Student: The target is a BrnT family toxin from Blastochloris sulfoviridis: MYKIINHVHEFEWDEAKRLSNIEKHGVDFEDIAPAFDDEGALHIQDNRFSYGEERFIMIARYEKIILSIVYTPRGEKTRIISARAANLKERALYERS

The starting antibody Fv, numbered sequentially along each chain, is: VH: EVKLVESGGGLVQPGGSLTLSCATSGFAVSDYGIYWVRQTPEKRLEWVAYIFEVLGWEYYSDAVKGRFTISRDNAKNTLFLQMSRLKSEDTAVYYCARSKKDYVDYWGQGTSVTVSS VL: DVVMTQTPLSLPVSLGDQASISCRSSQSLLFSSGKNYLHWYLQKPGQSPKLLIYKASNRASGVPDRFSGSGSGTDFTLKISRVEAEDLGVYFCSQLKIIPLLTFGGGTKLEIK

Here is the predicted structure of the unmutated complex.
């Protein structure tokens, strides 16, 4: 169920990374598109490493859990890099705001 | 009840150093992102530094990267901006400002920094 | 970076007039949620900026209903229906779509004719 009727998100990812993300984190990139429609989402510039491209972290609700999703814009598509359950600090930040 | 009060501004020579303080009350400084934002003599507002304690990250604008350091003392509810190798273009009124997710909601009164020989 | 452009730079008015201030962004501030990440601040003479409008159209606490914000995407407007002396100062639009990349417009000075 989408919160924004007139918006269409297109996503891409590396398939090997999708599979490893399921194994490591129990989160499938195919399922998490609705998190990008969360009104409460935080978007943060990811400066943890020099990636050779701009990366962002989204902290957003998906169903009953808060996710931490690393992504990068690719034209009109969003490339999902990783996704996991938010840690305690990230959940606290999400819920505080 | 939310309050931010800056101090430590003054006149300094080019190449000098200065540390600004921001005393906060009415909220825990660890619970929010905090900016240092400066207002130039031309009245432009520019973000300078940001500390995001929950994720343990500090951010700097390109203009100050490598010269300024933002930090906090959570026990004293105080933020700091350590400025070094100051240039004339750093002359401004410096504000600390509390951020919500998508906007700044409270500003301090500001402290004036003048870099001049 | 998201560049914010305000017009006019100076807006002389008589008390009781309507006033209208424009802000344009170099990138859309409309997020997929339907919210616009555009905010307005007022800096009265000798004071720091104070939040006036957040997310394009929501008045901050204590802001009179003579202030209204509108617009979407890249074009936004702040209107004051009846200017009072306490409304004088410099108005800034601002965006914070991606933390920490906070940018401001150049300001619009609302002043008496």
């Amino acid at each position: 169920m989408y919160k924004i009727i007139n918006h269409v998100h297109e996503f891409e990812w590396d398939e090997a990374k999708r599979l490893s993300n399921i194994e490591k984190h129990g989160v499938d990139f195919e399922d998490i598109a609705p998190a990008f429609d969360d009104e409460g989402a935080l978007h943060i510039q990811d400066n943890r490493f020099s990636y050779g491209e701009e990366r962002f972290i989204m902290i957003a609700r998906y169903e009953k859990i808060i996710l931490s999703i690393v992504y990068t814009p690719r034209g009109e598509k969003t490339r999902i890099i990783s996704a996991r359950a938010a840690n305690l600090k990230e959940r606290a930040l999400y819920e505080r705001s | 009840e939310v309050k931010l009060v800056e101090s430590g501004g003054g006149l300094v020579q080019p190449g000098g150093s200065l540390t600004l303080s921001c005393a906060t009350s009415g909220f825990a400084v660890s619970d929010y992102g905090i900016y240092w934002v400066r207002q130039t003599p031309e009245k432009r507002l520019e973000w300078v530094a940001y500390i995001f304690e929950v994720l343990g990250w500090e951010y700097y604008s390109d203009a100050v990267k490598g010269r300024f350091t933002i930090s906090r003392d959570n026990a004293k509810n105080t933020l700091f901006l350590q400025m070094s190798r100051l240039k004339s273009e750093d002359t401004a009124v410096y504000y600390c400002a509390r951020s919500k997710k998508d906007y700044v909601d409270y500003w301090g009164q500001g402290t004036s920094v003048t870099v001049s020989s | 970076d998201v560049v914010m452009t305000q017009t006019p730079l100076s807006l002389p008015v008589s008390l009781g007039d309507q006033a209208s201030i424009s802000c344009r962004s170099s990138q859309s501030l409309l997020f997929s949620s339907g919210k616009n990440y555009l905010h307005w601040y007022l800096q009265k003479p000798g004071q720091s900026p104070k939040l006036l409008i957040y997310k394009a159209s929501n008045r901050a606490s204590g802001v009179p209903d003579r202030f209204s914000g509108s617009g979407s995407g890249t074009d936004f407007t702040l209107k004051i229906s009846r200017v009072e002396a306490e409304d004088l100062g410099v108005y800034f639009c601002s965006q914070l779509k991606i933390i920490p990349l906070l940018t401001f417009g150049g300001g619009t000075k609302l002043e008496i004719k």

Tutor: Every structure here is computed, and every effect reflects how a modelled interface is rated, not a measurement.

Student: With H: and L: marking the antibody's heavy and light chains, the first mutant has F to L at position L:31, S to T at L:32, I to V at L:99 and P to T at L:100. What do the original residues touch?

Tutor: L:F31 rests on the target's H43, L:S32 hydrogen-bonds to its F36 backbone, and L:P100 grazes Q45. L:I99 lies against I44 and pairs backbones with H43 and Q45. Predicted affinity is far lower, with no reliable binding mode to explain why.

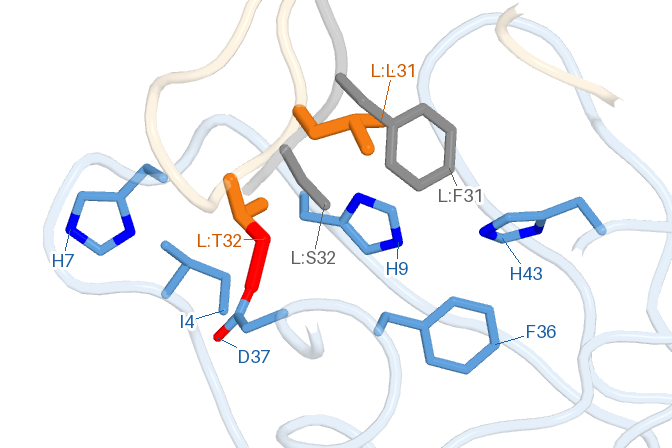
The L:31 and L:32 mutations near target F36 and H43, with old side chains gray, new ones orange and target residues blue. Throughout, dashed lines are the polar contacts of just the one model drawn; the description keeps to bonds found in a majority of the models.

Student: What about D to M at position H:102, K to V at L:35 and I to V at L:98? H:D102 has no stable contact, L:K35 meets target E39, and L:I98 covers H43, Q45 and F56.

Tutor: The mutant ranks about level. H:M102 reaches target L42 and H43, L:V35 stays on E39, and L:V98 adds I44. Extra contacts alone evidently guarantee nothing, and the start remains the reference.

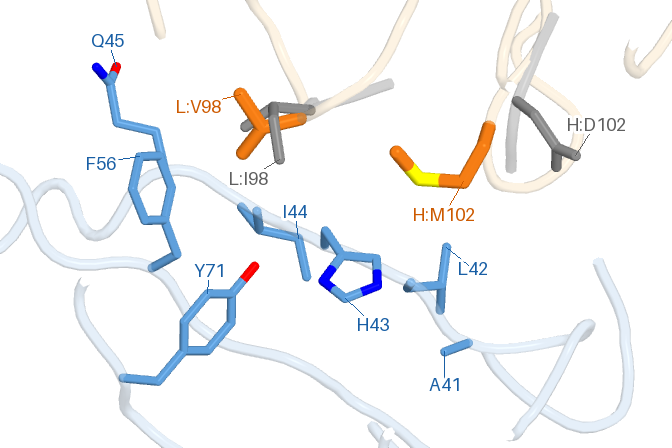
The L:98 and H:102 mutations beside target L42, H43, Q45 and F56.

Student: Next come Y to S at position H:59, K to H at H:101, K to S at L:97 and I to L at L:98.

Tutor: H:Y59 hydrogen-bonds to the target's Q45 backbone and lies along Q45 and N47. H:K101 bonds to G40 and S97 and touches L42, L:K97 brushes H43, and L:I98 covers its patch around F56. The mutant ranks worse. Its placement is uncertain, though removing hydrogen-bonding side chains is a plausible cost.

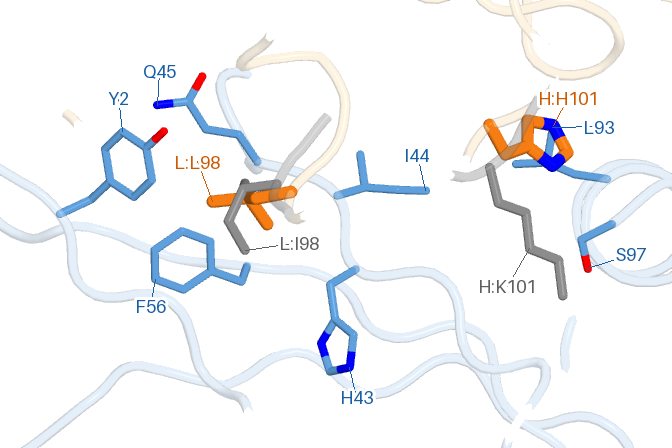
The H:101 and L:98 mutations near target H43, Q45, F56 and S97.

Student: And S to E at position H:99 with S to F at L:32? Only L:S32 holds the target, through the F36 backbone.

Tutor: This pair is expected to enhance affinity and becomes the reference. L:F32 nestles among target H9, F36, H43, Y71 and T78, a largely aromatic pocket that suits a ring. H:E99 makes no lasting contact, so the phenylalanine is the likelier contributor, though it isn't isolated.

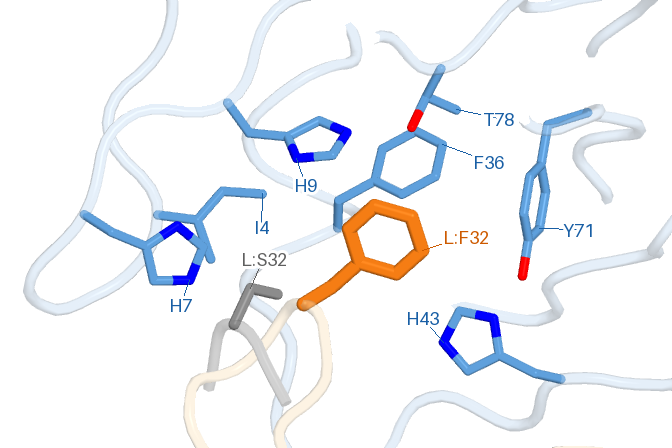
S to F at position L:32 among target H9, F36, H43, Y71 and T78.

Student: Now Y to K at position H:59, K to H at L:55, I to V at L:98 and L to I at L:101. H:Y59 holds target Q45, L:K55 skims E39, and both L:I98 and L:L101 touch Q45.

Tutor: It comes out far behind in the prediction. L:V98 and L:I101 keep their contacts, but H:K59 and L:H55 disengage, and H:W57 loses target R48 and I57. The tyrosine may help seat that heavy-chain loop.

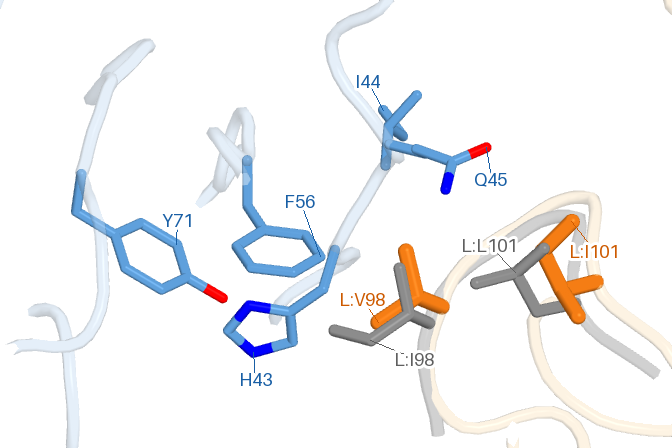
The L:98 and L:101 mutations beside target H43, Q45 and F56.

Student: Consider Y to L at position H:32, K to T at H:100 and F to I at L:32. The first two old residues graze target R96 and S97 respectively, while L:F32 fills its pocket.

Tutor: Predicted affinity drops sharply. H:L32 meets R96 and H:T100 still grazes S97, but L:I32 retains only H9 and F36, and H:Y59 stops lying against Q45. Poorer pocket filling may contribute in this combination.

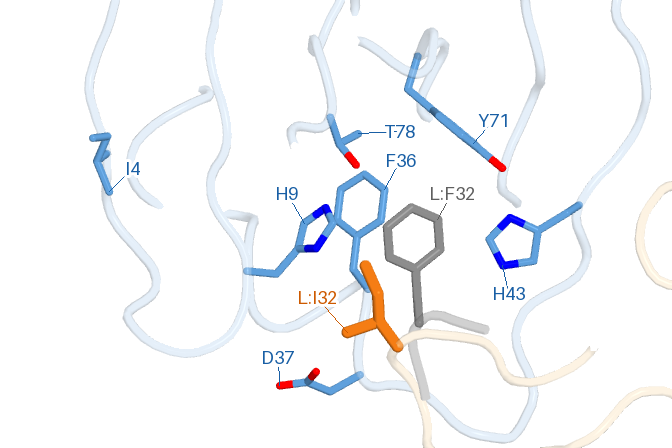
F to I at position L:32 with target H9, F36, H43 and Y71.

Student: How about Y to I at position H:59, K to W at H:100, S to R at L:33 and L to I at L:101? L:S33 sits against target D37 and E39, H:K100 skims S97, and the others touch Q45.

Tutor: This ranks far worse, without a trustworthy pose. Arginine looks complementary to those acids, but it may not fit, and the tyrosine's hydrogen bond is also gone.

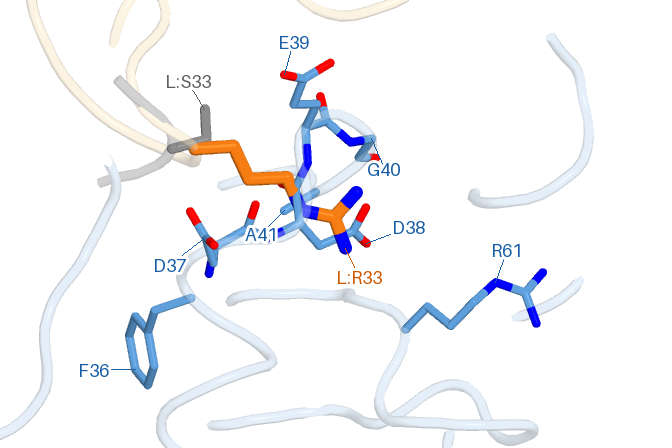
S to R at position L:33, overlaid on the reference pose near target D37 and E39.

Student: Then D to A at position H:31, E to T at H:99, F to Q at L:31 and P to D at L:100. H:D31 bonds to target R96, H:E99 is free, L:F31 touches H43 and L:P100 brushes Q45.

Tutor: The set is expected to reduce affinity greatly. No dependable complex emerges, so contacts cannot explain it. Losing proline might loosen the loop that pairs with the target's strand.

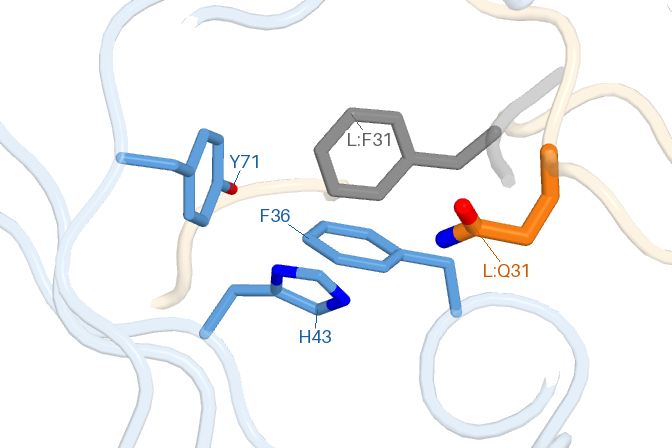
F to Q at position L:31 near target F36, H43 and Y71.

Student: What of E to F at position H:53, D to M at H:102 and K to V at L:35? Neither acid has a stable target contact, while L:K35 forms a salt bridge with E39.

Tutor: It comes out ahead in the prediction and is the new reference. H:M102 lies on target L42 and H43, and L:V35 stays against E39. H:F53 makes no lasting contact, but nearby H:L55 gains K89 and L93. The methionine and valine gave no gain earlier, so H:F53 or the different background may matter.

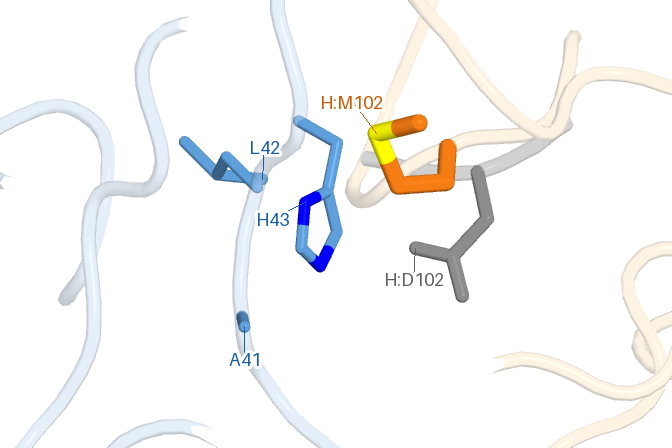
D to M at position H:102 beside target A41, L42 and H43.

Student: Take F to W at position H:52, L to F at H:55, Y to F at H:59 and L to S at L:101. H:F52 covers target I44 and L93, H:L55 meets K89, E90 and L93, H:Y59 bonds to Q45, and L:L101 grazes it.

Tutor: Predicted affinity is lower. H:W52 adds target I59, but H:F55 keeps only E90 and L:S101 lets go. H:F59 still lies along Q45 and N47 without the hydrogen bond, suggesting that the hydroxyl matters too.

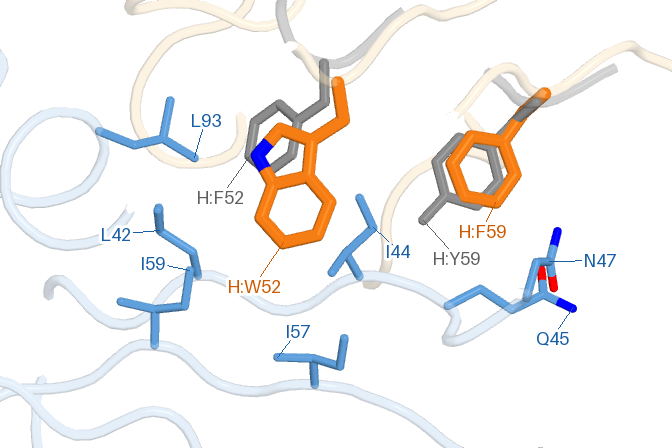
The H:52 and H:59 mutations near target I44, Q45, N47 and L93.

Student: And F to L at position L:32 with P to R at L:100? The ring occupies the target's F36 pocket, and the proline rests on Q45.

Tutor: The pair ranks much worse, and its pose is unresolved. Either could be responsible, although every mutant so far lacking that proline has fallen far behind.

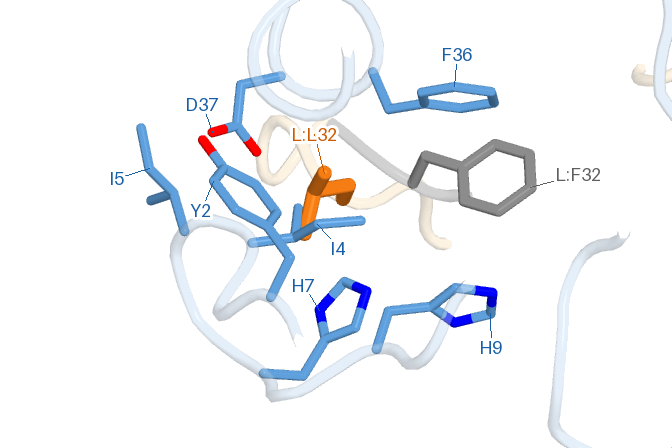
F to L at position L:32, overlaid on the reference pose near target I4, H9 and F36.

Student: Next are G to N at position H:33, Y to T at H:59, F to N at L:31 and I to T at L:99. In order, the old residues graze target R96, hold Q45, touch H43 and pair with the H43 to Q45 backbone.

Tutor: Predicted affinity is much lower. H:N33 reaches L93, L:N31 bonds to H43 and L:T99 preserves the pairing. However, H:T59 only brushes N47, and H:L55 leaves the helix around E90. Those losses probably outweigh the gains.

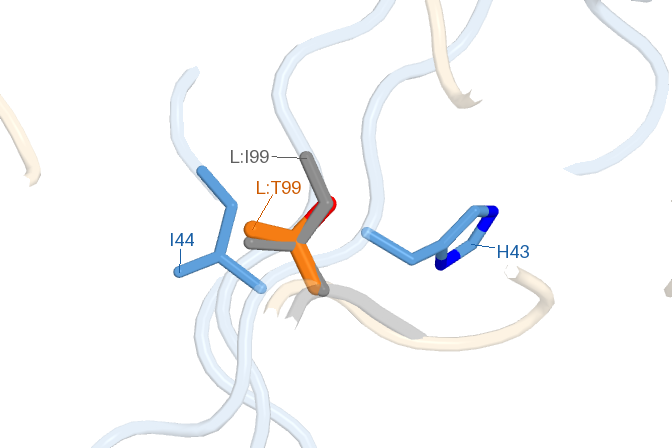
I to T at position L:99 beside target H43 and I44.

Student: Suppose we have F to L at position H:52, F to G at L:31, S to A at L:33 and K to R at L:97. H:F52 covers target I44 and L93, L:F31 and L:K97 adjoin H43, and L:S33 pairs backbones with F36 beside D37 and E39.

Tutor: The mutant ranks better and takes over as the reference. H:L52 keeps only L93, L:G31 skims H7, and L:A33 and L:R97 preserve their predecessors' contacts. The contacts don't explain the gain, though glycine might let the loop settle more comfortably.

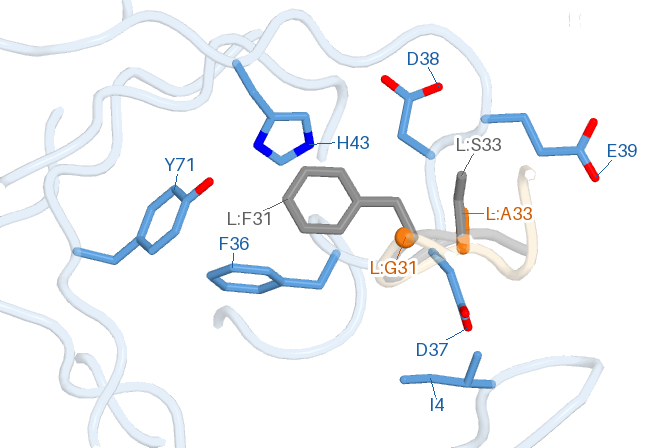
The L:31 and L:33 mutations near target F36, D37, E39 and H43.

Student: What about Y to R at position H:32, G to E at L:34 and P to G at L:100? H:Y32 bonds to the target's S97 backbone, L:G34 skirts I4, N6 and H7, and L:P100 rests on Q45.

Tutor: In the prediction it comes out far behind. H:R32 bonds to the R96 backbone and L:E34 to H7, but L:G100 loses Q45. Proline's contact and rigidity may be worth more than these new bonds.

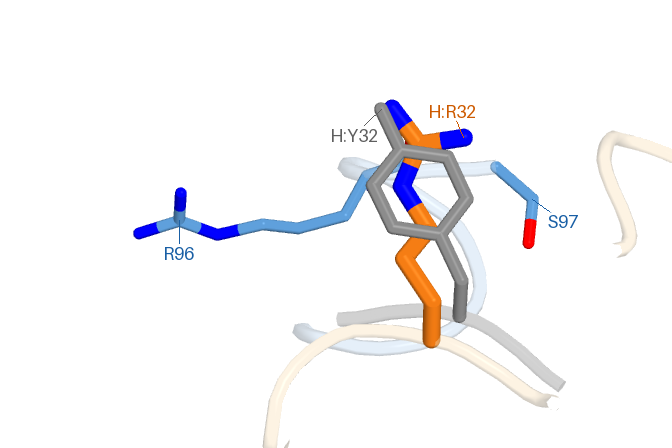
Y to R at position H:32 beside target R96 and S97.

Student: Now D to S at position H:31, Y to K at H:59 and G to H at L:31. These currently touch target R96, hold Q45 and N47, and skim H7, respectively.

Tutor: They are expected to reduce affinity substantially. H:S31 bonds to R96 and L:H31 reaches H43, but H:K59 merely grazes N47, and L:P100 loses Q45. Again the weakened hold on Q45 is a likely cause.

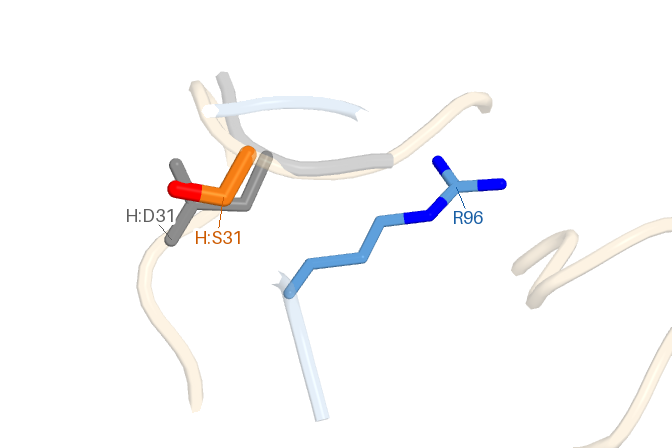
D to S at position H:31 next to target R96.

Student: And V to E at position H:54 with A to L at L:33? The valine touches target K89 and L93, and the alanine pairs backbones with F36.

Tutor: This ranks far worse. H:E54 keeps K89 but loses L93, a hydrophobic neighbour ill suited to a charge. L:L33 still touches D37 and E39 but loses the backbone bond, perhaps through crowding.

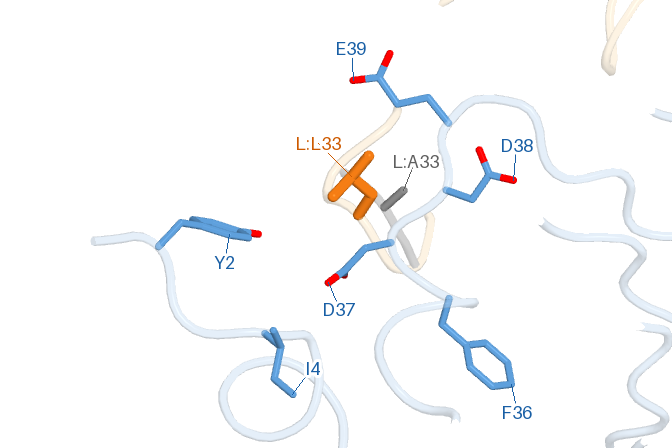
A to L at position L:33 near target F36, D37 and E39.

Student: How about L to E at position H:55, A to G at L:33 and G to N at L:34? H:L55 touches target E90, L:A33 bonds to F36, and L:G34 lies near N6.

Tutor: Predicted affinity is essentially unchanged, so the reference stays. H:E55 disengages and L:N34 brushes N6. L:G33 gives up D37 and E39 yet keeps the F36 bond, suggesting that smallness matters more there than side-chain contact.

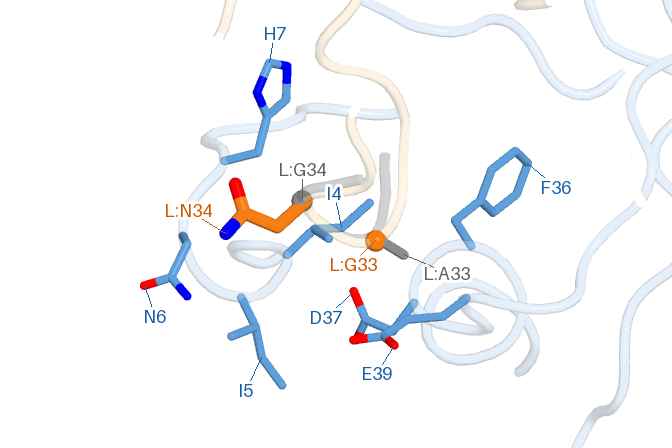
The L:33 and L:34 mutations near target N6, F36, D37 and E39.

Student: Then Y to G at position H:32, E to S at H:99, F to I at L:32 and G to A at L:34. H:Y32 bonds to target S97, H:E99 is free, L:F32 fills its pocket and L:G34 skirts N6 and H7.

Tutor: It ranks about the same and isn't kept. H:G32 grazes L93, H:S99 stays free and L:A34 remains near N6 and H7. L:I32 loses H43, Y71 and T78, but touches I4, H9 and F36 and adds a backbone bond to H7. That may compensate, so the ring isn't indispensable in this setting.

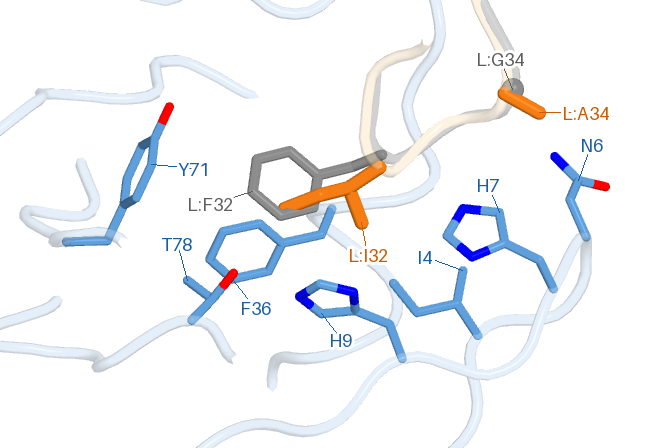
The L:32 and L:34 mutations among target I4, H7, H9 and F36.

Student: Which design is best overall?

Tutor: The thirteenth mutant, which includes the mutations from the fourth and ninth. It has a confidently modelled interface and far higher predicted affinity than the start: VH: EVKLVESGGGLVQPGGSLTLSCATSGFAVSDYGIYWVRQTPEKRLEWVAYILFVLGWEYYSDAVKGRFTISRDNAKNTLFLQMSRLKSEDTAVYYCAREKKMYVDYWGQGTSVTVSS VL: DVVMTQTPLSLPVSLGDQASISCRSSQSLLGFAGVNYLHWYLQKPGQSPKLLIYKASNRASGVPDRFSGSGSGTDFTLKISRVEAEDLGVYFCSQLRIIPLLTFGGGTKLEIK

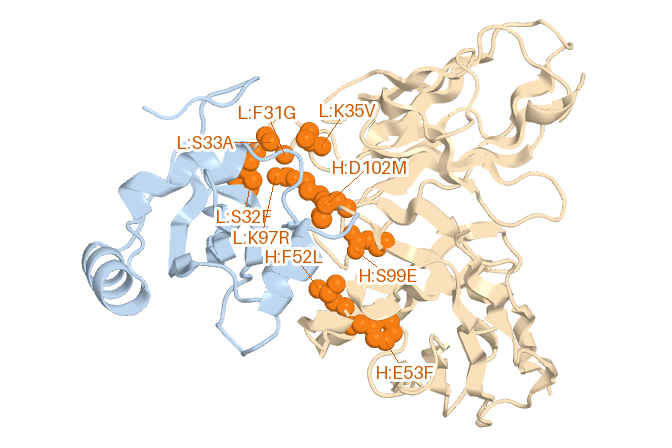
The final complex, with the target pale blue, the antibody pale orange and side chains differing from the start as orange spheres.

Student: So what does this target want?

Tutor: The predictions favor a firm hold on its strand from H43 to Q45, through backbone pairing at L:I99, hydrophobic contact at L:98, proline at L:100 and tyrosine at H:59. Every mutant replacing that proline or tyrosine ranks worse, although always alongside other mutations.

They also favor a large hydrophobic side chain at L:32, with phenylalanine reaching furthest across the F36 pocket, and a small residue at L:33 that preserves the backbone bond. Glycine at L:31 accompanies the best result. Nonpolar side chains at H:52, H:54 and H:102 suit the surface around target L93 and L42, with H:W57 against I44 and I57.

Avoid bulk at L:33, probably a charge at H:54, and any trade that buys peripheral hydrogen bonds by loosening the hold on Q45.